Client: How does a binder cover a surface where greasy and aromatic side chains lie among charged ones? My target is a type II toxin-antitoxin system RelE/ParE family toxin from Cytophagales.

Its sequence is: MNYSVKWLPEAEITYAMVIGYLEENWTAKEINSFLNRTDEVISFISRNPKQYLYSKKKEVYRAVVTKQISLYYRIKLKEIELLVFWDSRQNPAKLKV

My starting minibinder, 86 residues long, is: MKEKVEKEFSKKVKAFWKILRKARKNGSSSEEMEEEMQKEVYKFVKKLIKMGIPEEIIEKFAYILQVLILMFSLHREFELDEKENQ

This is the structural model for those sequences.
Amino acid sequence: MNYSVKWLPEAEITYAMVIGYLEENWTAKEINSFLNRTDEVISFISRNPKQYLYSKKKEVYRAVVTKQISLYYRIKLKEIELLVFWDSRQNPAKLKV
Amino acid sequence: MKEKVEKEFSKKVKAFWKILRKARKNGSSSEEMEEEMQKEVYKFVKKLIKMGIPEEIIEKFAYILQVLILMFSLHREFELDEKENQ
Repeated sequence: MNYSVKWLPEAEITYAMVIGYLEENWTAKEINSFLNRTDEVISFISRNPKQYLYSKKKEVYRAVVTKQISLYYRIKLKEIELLVFWDSRQNPAKLKV
Repeated sequence: MKEKVEKEFSKKVKAFWKILRKARKNGSSSEEMEEEMQKEVYKFVKKLIKMGIPEEIIEKFAYILQVLILMFSLHREFELDEKENQ
């Protein structure tokens, strides 16, 4: 079963922040690897969205993208809403808005 | 003007990381952590108003701080769930 995927504005914003951090600190090869991994994880979510960790209290799922980056999402009927990306490496002095 | 706002914004992001570390030490819930972060957003907005920053810019940066609060809150909630299951 394939769910449709919707990027909420918060996910777009936090994804852009992760990419901005990578562009300042990592090579093009490493950035491409992250982009490909993210696409792969979203594809896995769209096919089997309930396989990842779930918080009943928040009604949110968490998928690990890399060791440092997680993706939070929720399920609405046949639609997956991407909520936010978490990056444990973000340095406050390097965040750009 | 942009440098001043970005400096204040960076201070609040640093404050959010400190609040998370404090929540970890104290065993605070994600909701308690969010309340502290919301206080920092209010301080940020009040300070930018005093600096004469245009409302549109203040709203834009405050919204981004709210997105970060959501990010920290979800992360903290799953940290608590992991501890509960260990």

Consultant: It has to bury the nonpolar patches while leaving the charges water or a partner. Here the binder's third helix lies across a target helix and several strands, with support from its first two helices. All structures and binding effects here are a model's presumably reasonable guesses, not measurements.

Client: What happens with the binder edits Ser10Thr, Leu70Tyr and Leu74Tyr?

Consultant: Ser10, in helix 1, grazes target Ala93. In helix 3, Leu70 rests on target Glu10 and Val84, and Leu74 on target Lys58, Val60 and Tyr72. This candidate is predicted to bind worse, so the start remains the incumbent, our best so far. Tyr74 reaches target Leu83 and Val84, but Tyr70 loses most of its packing, and binder His75 loses its hydrogen bond to target Trp86. The rings may displace the helix.

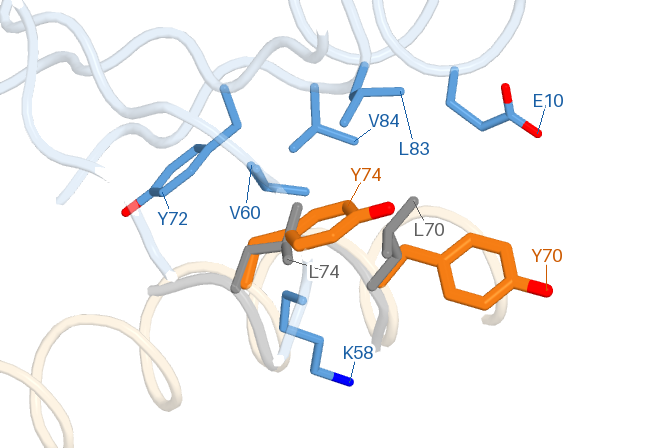
Leu74Tyr and Leu70Tyr, with old side chains gray, new ones orange, and target residues including Glu10, Tyr72 and Val84 blue. Each close-up shows one of several predicted models, with close polar atoms joined by dashes; some don't hold up in repeat predictions, and the text doesn't count them.

Client: And Ser10Glu, Leu74Ile and Glu77Gln?

Consultant: Ser10 and Leu74 start as before, while Glu77 forms a salt bridge with target Lys57. Predicted binding is better, making this the incumbent. Glu10 finds no steady partner, Ile74 touches target Tyr72, and Gln77 stays against target Lys57 and Lys58. Binder Ser73, His75 and Asp81 gain hydrogen bonds to target Lys58, Tyr72 and Ser55, respectively, perhaps outweighing the loss of salt bridges.

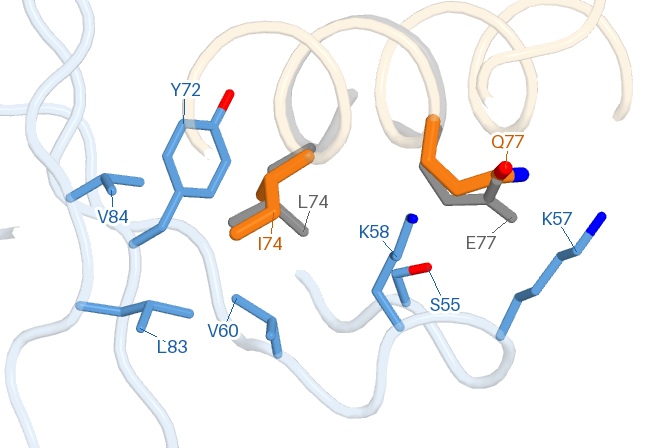
Leu74Ile and Glu77Gln near target Lys57, Lys58 and Tyr72.

Client: What about Leu70His with Ile74Phe?

Consultant: Leu70 meets target Glu10 and Val84, and Ile74 meets target Tyr72. The pair is predicted to bind worse. His70 hydrogen-bonds to target Glu10 and Phe74 spreads across the strands, but binder His75 loses its bond to target Tyr72. Broader contact apparently fails to repay the disturbance.

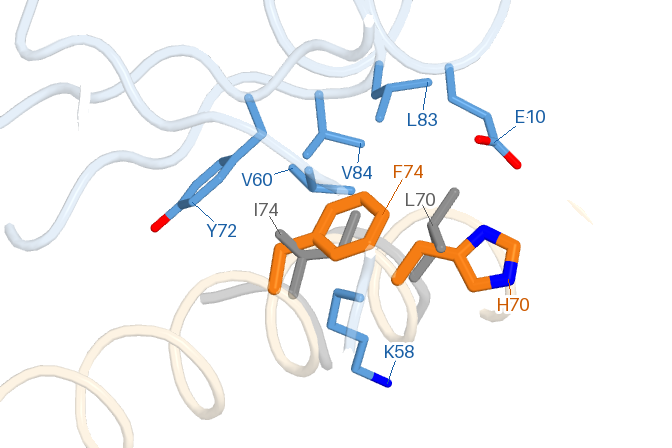
Ile74Phe and Leu70His near target Glu10, Val60 and Tyr72.

Client: How do Leu68Trp, His75Val and Asp81Asn fare?

Consultant: Leu68 touches target Met17, His75 bonds to target Tyr72 and Trp86, and Asp81 to target Ser55. The candidate is predicted to bind far worse, with no reliable placement. Valine cannot make histidine's hydrogen bonds and tryptophan may crowd the interface, but the effects cannot be separated.

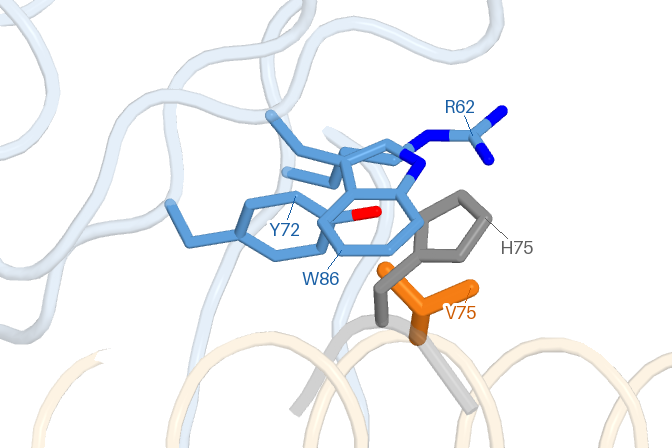
His75Val near target Arg62, Tyr72 and Trp86.

Client: What of Lys14Gln, Glu31Asp and Tyr63Phe?

Consultant: Lys14 has no steady partner, Glu31 in helix 2 pairs with target Lys57, and Tyr63 lies on target Ile13. Binding is predicted to be worse. Gln14 stays unengaged and Phe63 keeps the packing, but Asp31 only brushes target Lys58, which loses its salt bridge to binder Glu34. Aspartate may be too short here.

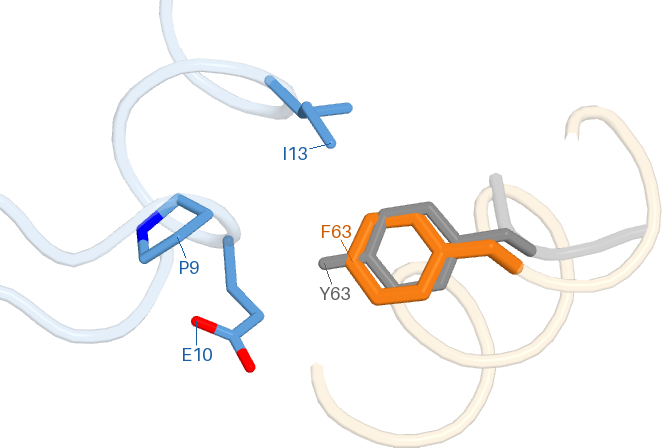
Tyr63Phe near target Pro9, Glu10 and Ile13.

Client: And Trp17His with Val67Tyr?

Consultant: Trp17 contacts target Trp86 and Gln90, while Val67 sits against target Glu10 and Ile13. This one is predicted to bind much worse. Its position is too uncertain to read contacts, though tyrosine plausibly overfills valine's space.

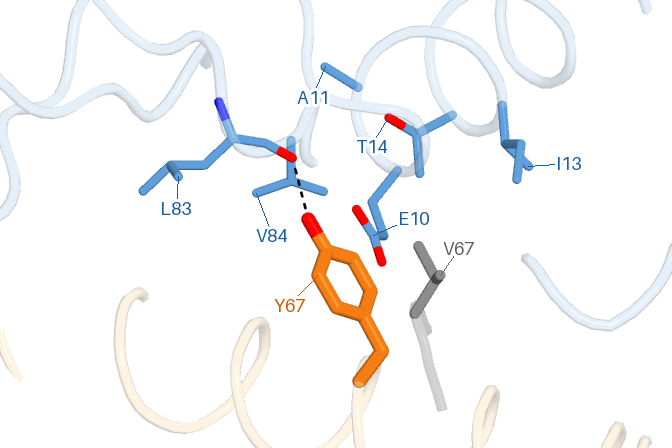
Val67Tyr near target Glu10, Ile13 and Thr14.

Client: Suppose the edits are Val67Asn and Gln77Trp.

Consultant: Val67 has those same neighbours, and Gln77 lies along target Lys57 and Lys58. Predicted binding is far worse, and no dependable complex emerges. Burying a polar asparagine could be costly, as could fitting tryptophan beside the lysines.

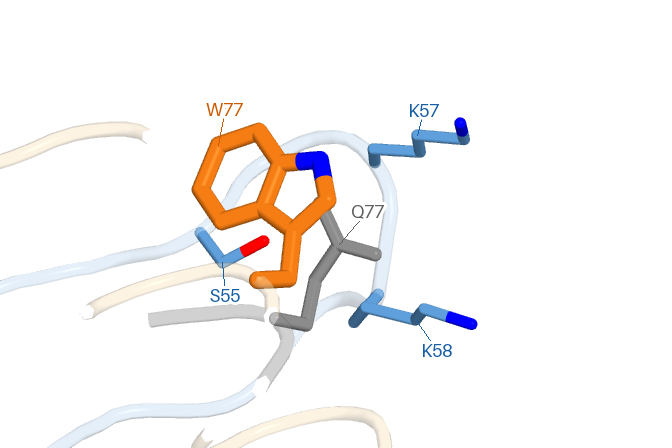
Gln77Trp near target Ser55, Lys57 and Lys58.

Client: What do Phe78Leu and Asp81Glu do?

Consultant: Phe78 nestles among target Leu53, Tyr54, Ser55, Val60, Tyr61, Arg62 and Tyr72, and Asp81 bonds to that serine. The candidate is predicted to bind far worse and cannot be placed with confidence. Leucine may underfill the ring's pocket, while the longer glutamate may misplace the hydrogen bond.

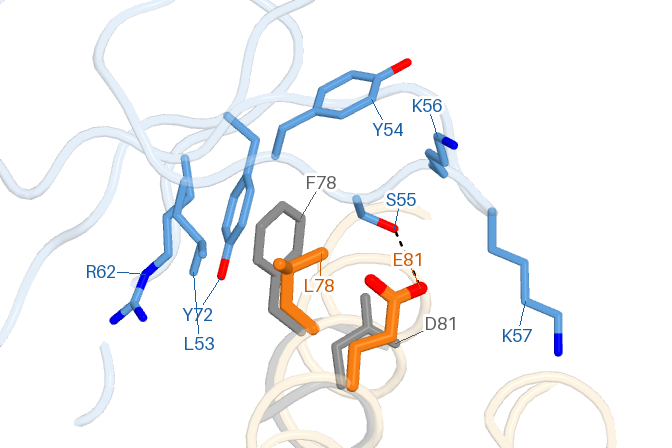
Phe78Leu and Asp81Glu near target Leu53, Ser55, Arg62 and Tyr72.

Client: How about Glu6Gln and Ile64Val?

Consultant: Glu6 lacks a steady contact, and Ile64 only grazes target Ile13. This candidate is predicted to bind better and becomes the incumbent. Gln6 hydrogen-bonds to the backbone of target Leu95, and Val64 meets target Val97. Together they seem to secure the target's C-terminal tail.

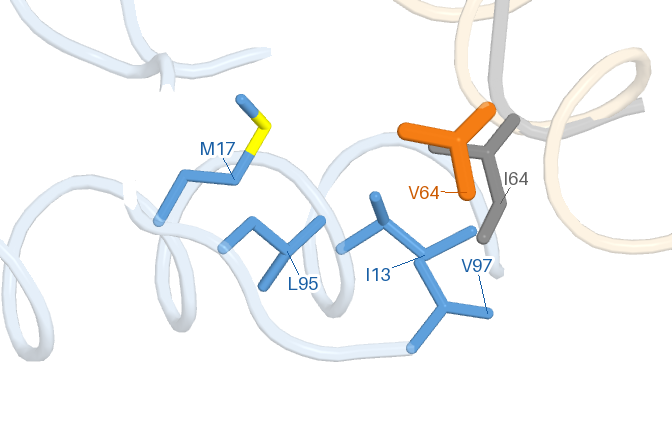
Ile64Val near target Ile13, Leu95 and Val97.

Client: And Leu70Tyr with Phe72Leu?

Consultant: Leu70 still touches target Glu10 and Val84, and Phe72 touches target Trp86. The prediction is worse binding. Both replacements keep those partners, but binder Trp17 leaves target Ser88 and Gln90, and binder Leu20 leaves target Trp86. The cost may be indirect, through a loosened helix 1.

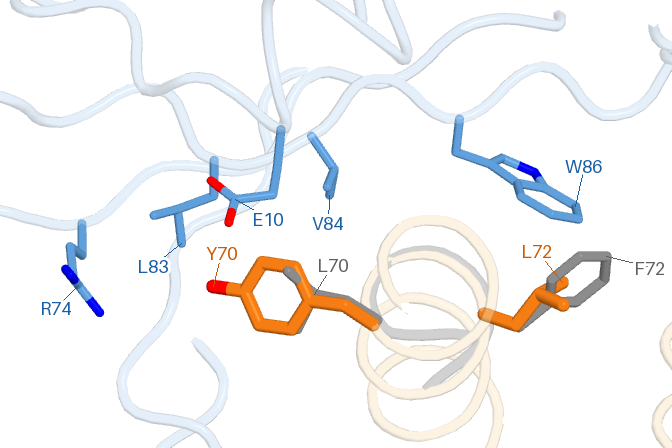
Leu70Tyr and Phe72Leu near target Glu10, Val84 and Trp86.

Client: What comes of Val67Tyr, Leu70Asn, Ser73Tyr and Asp81Leu?

Consultant: Val67 and Leu70 both lean on target Glu10, while Ser73 and Asp81 bond to target Lys58 and Ser55. It is predicted to bind much worse, without a trustworthy arrangement. Crowding, lost nonpolar packing and lost hydrogen bonds are all possible causes.

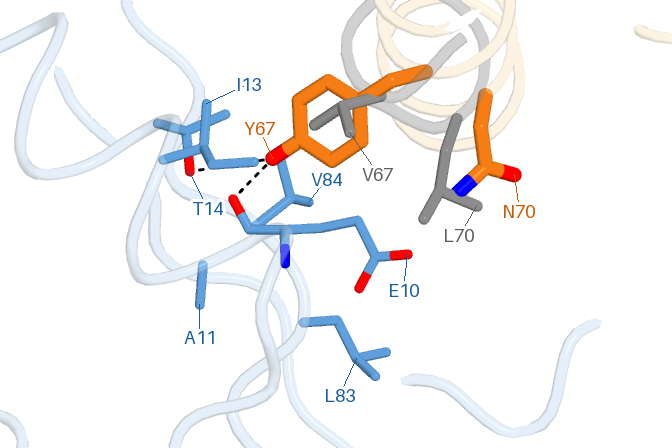
Val67Tyr and Leu70Asn near target Glu10, Ile13 and Val84.

Client: What about Val13Ala, Trp17Met, Leu20Tyr and Val67Ala?

Consultant: On the target, Val13 touches Pro92 and Ala93; Trp17 touches Trp86, Ser88 and Gln90; Leu20 touches Trp86; and Val67 touches Glu10 and Ile13. The combination is predicted to bind better and takes over as incumbent. Both alanines and Tyr20 keep their partners, and binder Met17 meets target Pro92. Binder Phe9 gains target Leu95, and binder Glu10 forms a salt bridge with target Lys96. Smaller side chains may let the tail settle closer, though no single edit can take the credit.

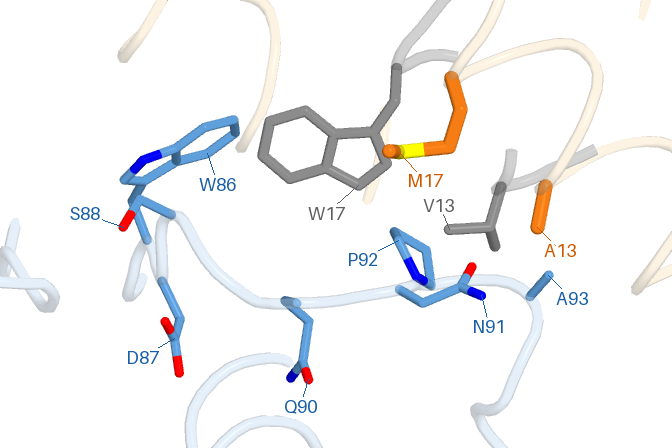
Trp17Met and Val13Ala near target Trp86, Pro92 and Ala93.

Client: And Glu10Pro, Glu31Lys and Met71Val?

Consultant: The binder's two glutamates pair with target Lys96 and Lys57, and Met71 spans target Thr14, Met17, Val84 and Trp86. Predicted binding is far worse. Both salt bridges vanish, Val71 reaches only target Val84 and Trp86, and binder Gln6 loses its bond to target Leu95. Proline may also distort helix 1.

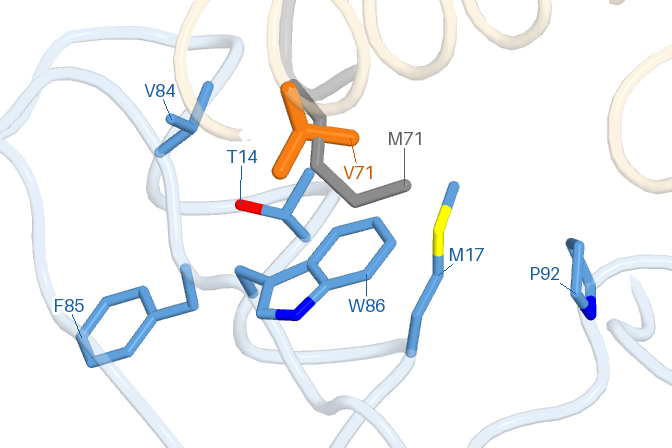
Met71Val near target Thr14, Met17, Val84 and Trp86.

Client: How do Lys14Arg, Leu68Lys and Gln77Lys compare?

Consultant: Lys14 now touches target Ala93, Leu68 target Met17 and Pro92, and Gln77 target Lys57 and Lys58. This candidate is predicted to bind far worse, leaving its contacts unresolved. It probably puts one positive charge in a greasy patch and another beside like charges.

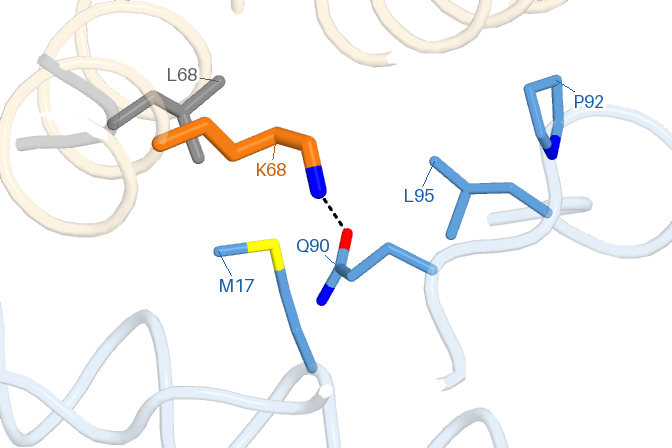
Leu68Lys near target Met17, Pro92 and Leu95.

Client: What happens with Tyr20Phe, Val64Ile and Phe78Ser?

Consultant: Tyr20 lies on target Trp86, Val64 on target Ile13 and Val97, and Phe78 fills its pocket on the strands. Much worse binding is predicted. Phe20 and Ile64 keep their neighbours, whereas Ser78 retains only target Tyr72, adding a hydrogen bond. The emptied pocket is the likeliest cause.

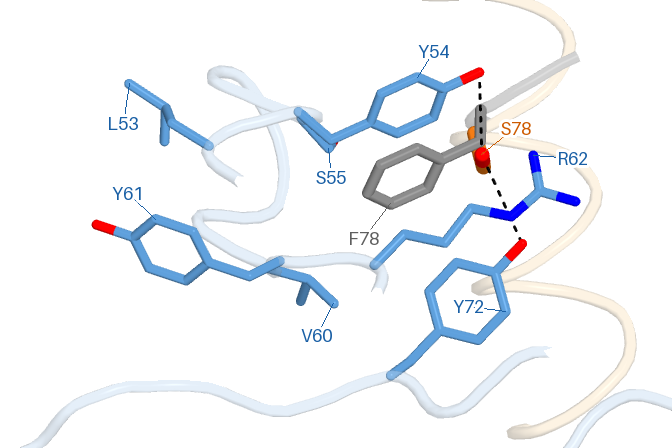
Phe78Ser near target Leu53, Val60, Arg62 and Tyr72.

Client: And Gln6His, Tyr20Ile, Ile74Arg and Gln77Asp?

Consultant: Gln6 bonds to the backbone of target Leu95 and Val97, and Ile74 covers target Val60, Tyr72 and Leu83. Tyr20 and Gln77 still meet target Trp86 and the lysine pair. The candidate is predicted to bind far worse, with no credible docking. Arginine on a largely nonpolar patch is one suspect among several.

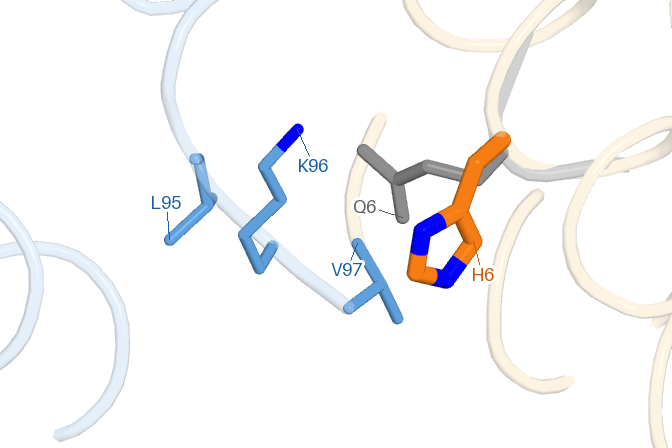
Gln6His, laid onto the incumbent's pose, near target Leu95, Lys96 and Val97.

Client: What of Gln77Tyr with Phe78Val?

Consultant: Gln77 flanks target Lys57 and Lys58, next to the pocket holding Phe78. Binding is predicted to be much worse. Tyr77 keeps only target Lys58 and Val78 only target Tyr72, while binder Glu31, Tyr63 and Ser73 lose polar links. Again, a smaller residue seems unable to replace the ring.

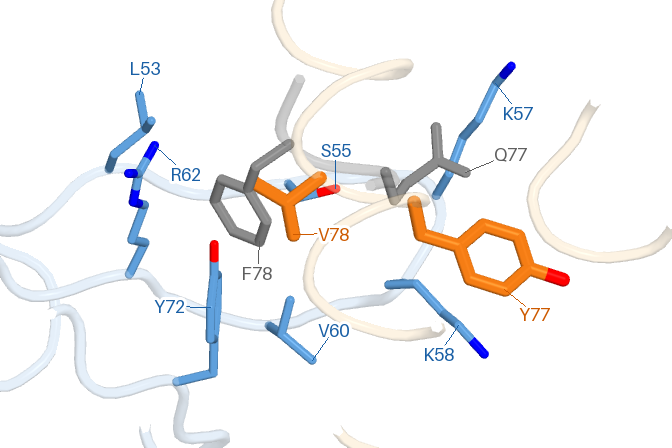
Phe78Val and Gln77Tyr near target Lys57, Lys58 and Tyr72.

Client: How about Phe9Asn and Phe72Val?

Consultant: Phe9 covers target Leu95 and Val97, and Phe72 covers target Trp86 and Pro92. This pair is predicted to bind far worse. Asn9 merely skims target Val97, as Val72 does target Trp86, and the salt bridge to target Lys96 disappears. Lost nonpolar burial probably explains it.

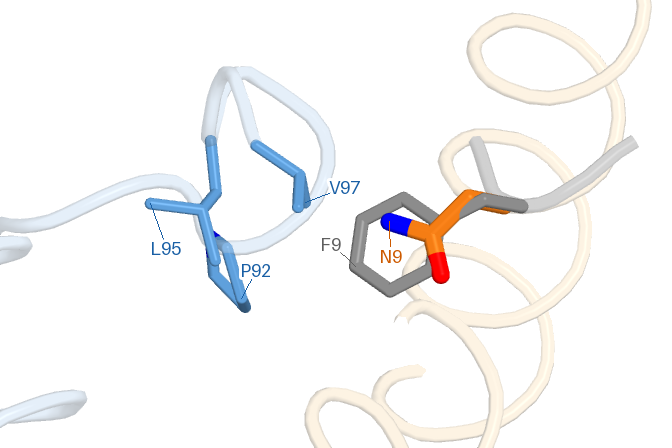
Phe9Asn near target Pro92, Leu95 and Val97.

Client: Which design comes out best overall?

Consultant: The incumbent carrying Glu6Gln, Ser10Glu, Val13Ala, Trp17Met, Leu20Tyr, Ile64Val, Val67Ala, Leu74Ile and Glu77Gln. It is predicted to bind far better than the start, with a confidently modelled interface.

Its sequence is: MKEKVQKEFEKKAKAFMKIYRKARKNGSSSEEMEEEMQKEVYKFVKKLIKMGIPEEIIEKFAYVLQALILMFSIHRQFELDEKENQ

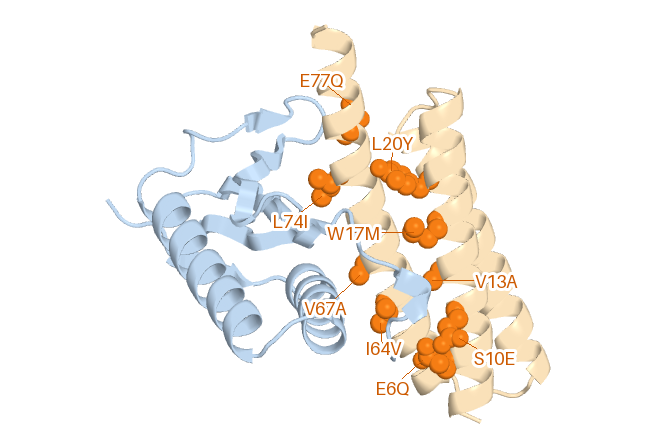
The final complex, with the target pale blue, the binder pale orange, and side chains that differ from the start as orange spheres.

Client: So what does this target want from a binder?

Consultant: The edits come in groups, so preferences at single positions are inferences. The predictions favor a nonpolar face on binder helix 3: Phe78 in the strand pocket, aliphatic Leu68, Leu70 and Ile74, a long Met71, Phe72 against target Trp86, and a small residue at 67. On helix 1, they favor the combination of Ala13, Met17 and Tyr20.

They also favor holding the target's tail, with binder Phe9 and Val64 on its nonpolar side chains, Gln6 on its backbone and Glu10 opposite its lysine. Elsewhere, binder Ser73, His75 and Asp81 supply hydrogen bonds, while Glu31, Glu34 and a neutral Gln77 face target Lys57 and Lys58.

On the binder, the predictions argue against shrinking the rings at 9, 72 or 78, bulky or polar residues at 67, rings at 70, 74 or 77, positive charges at 31, 68, 74 or 77, and proline at 10.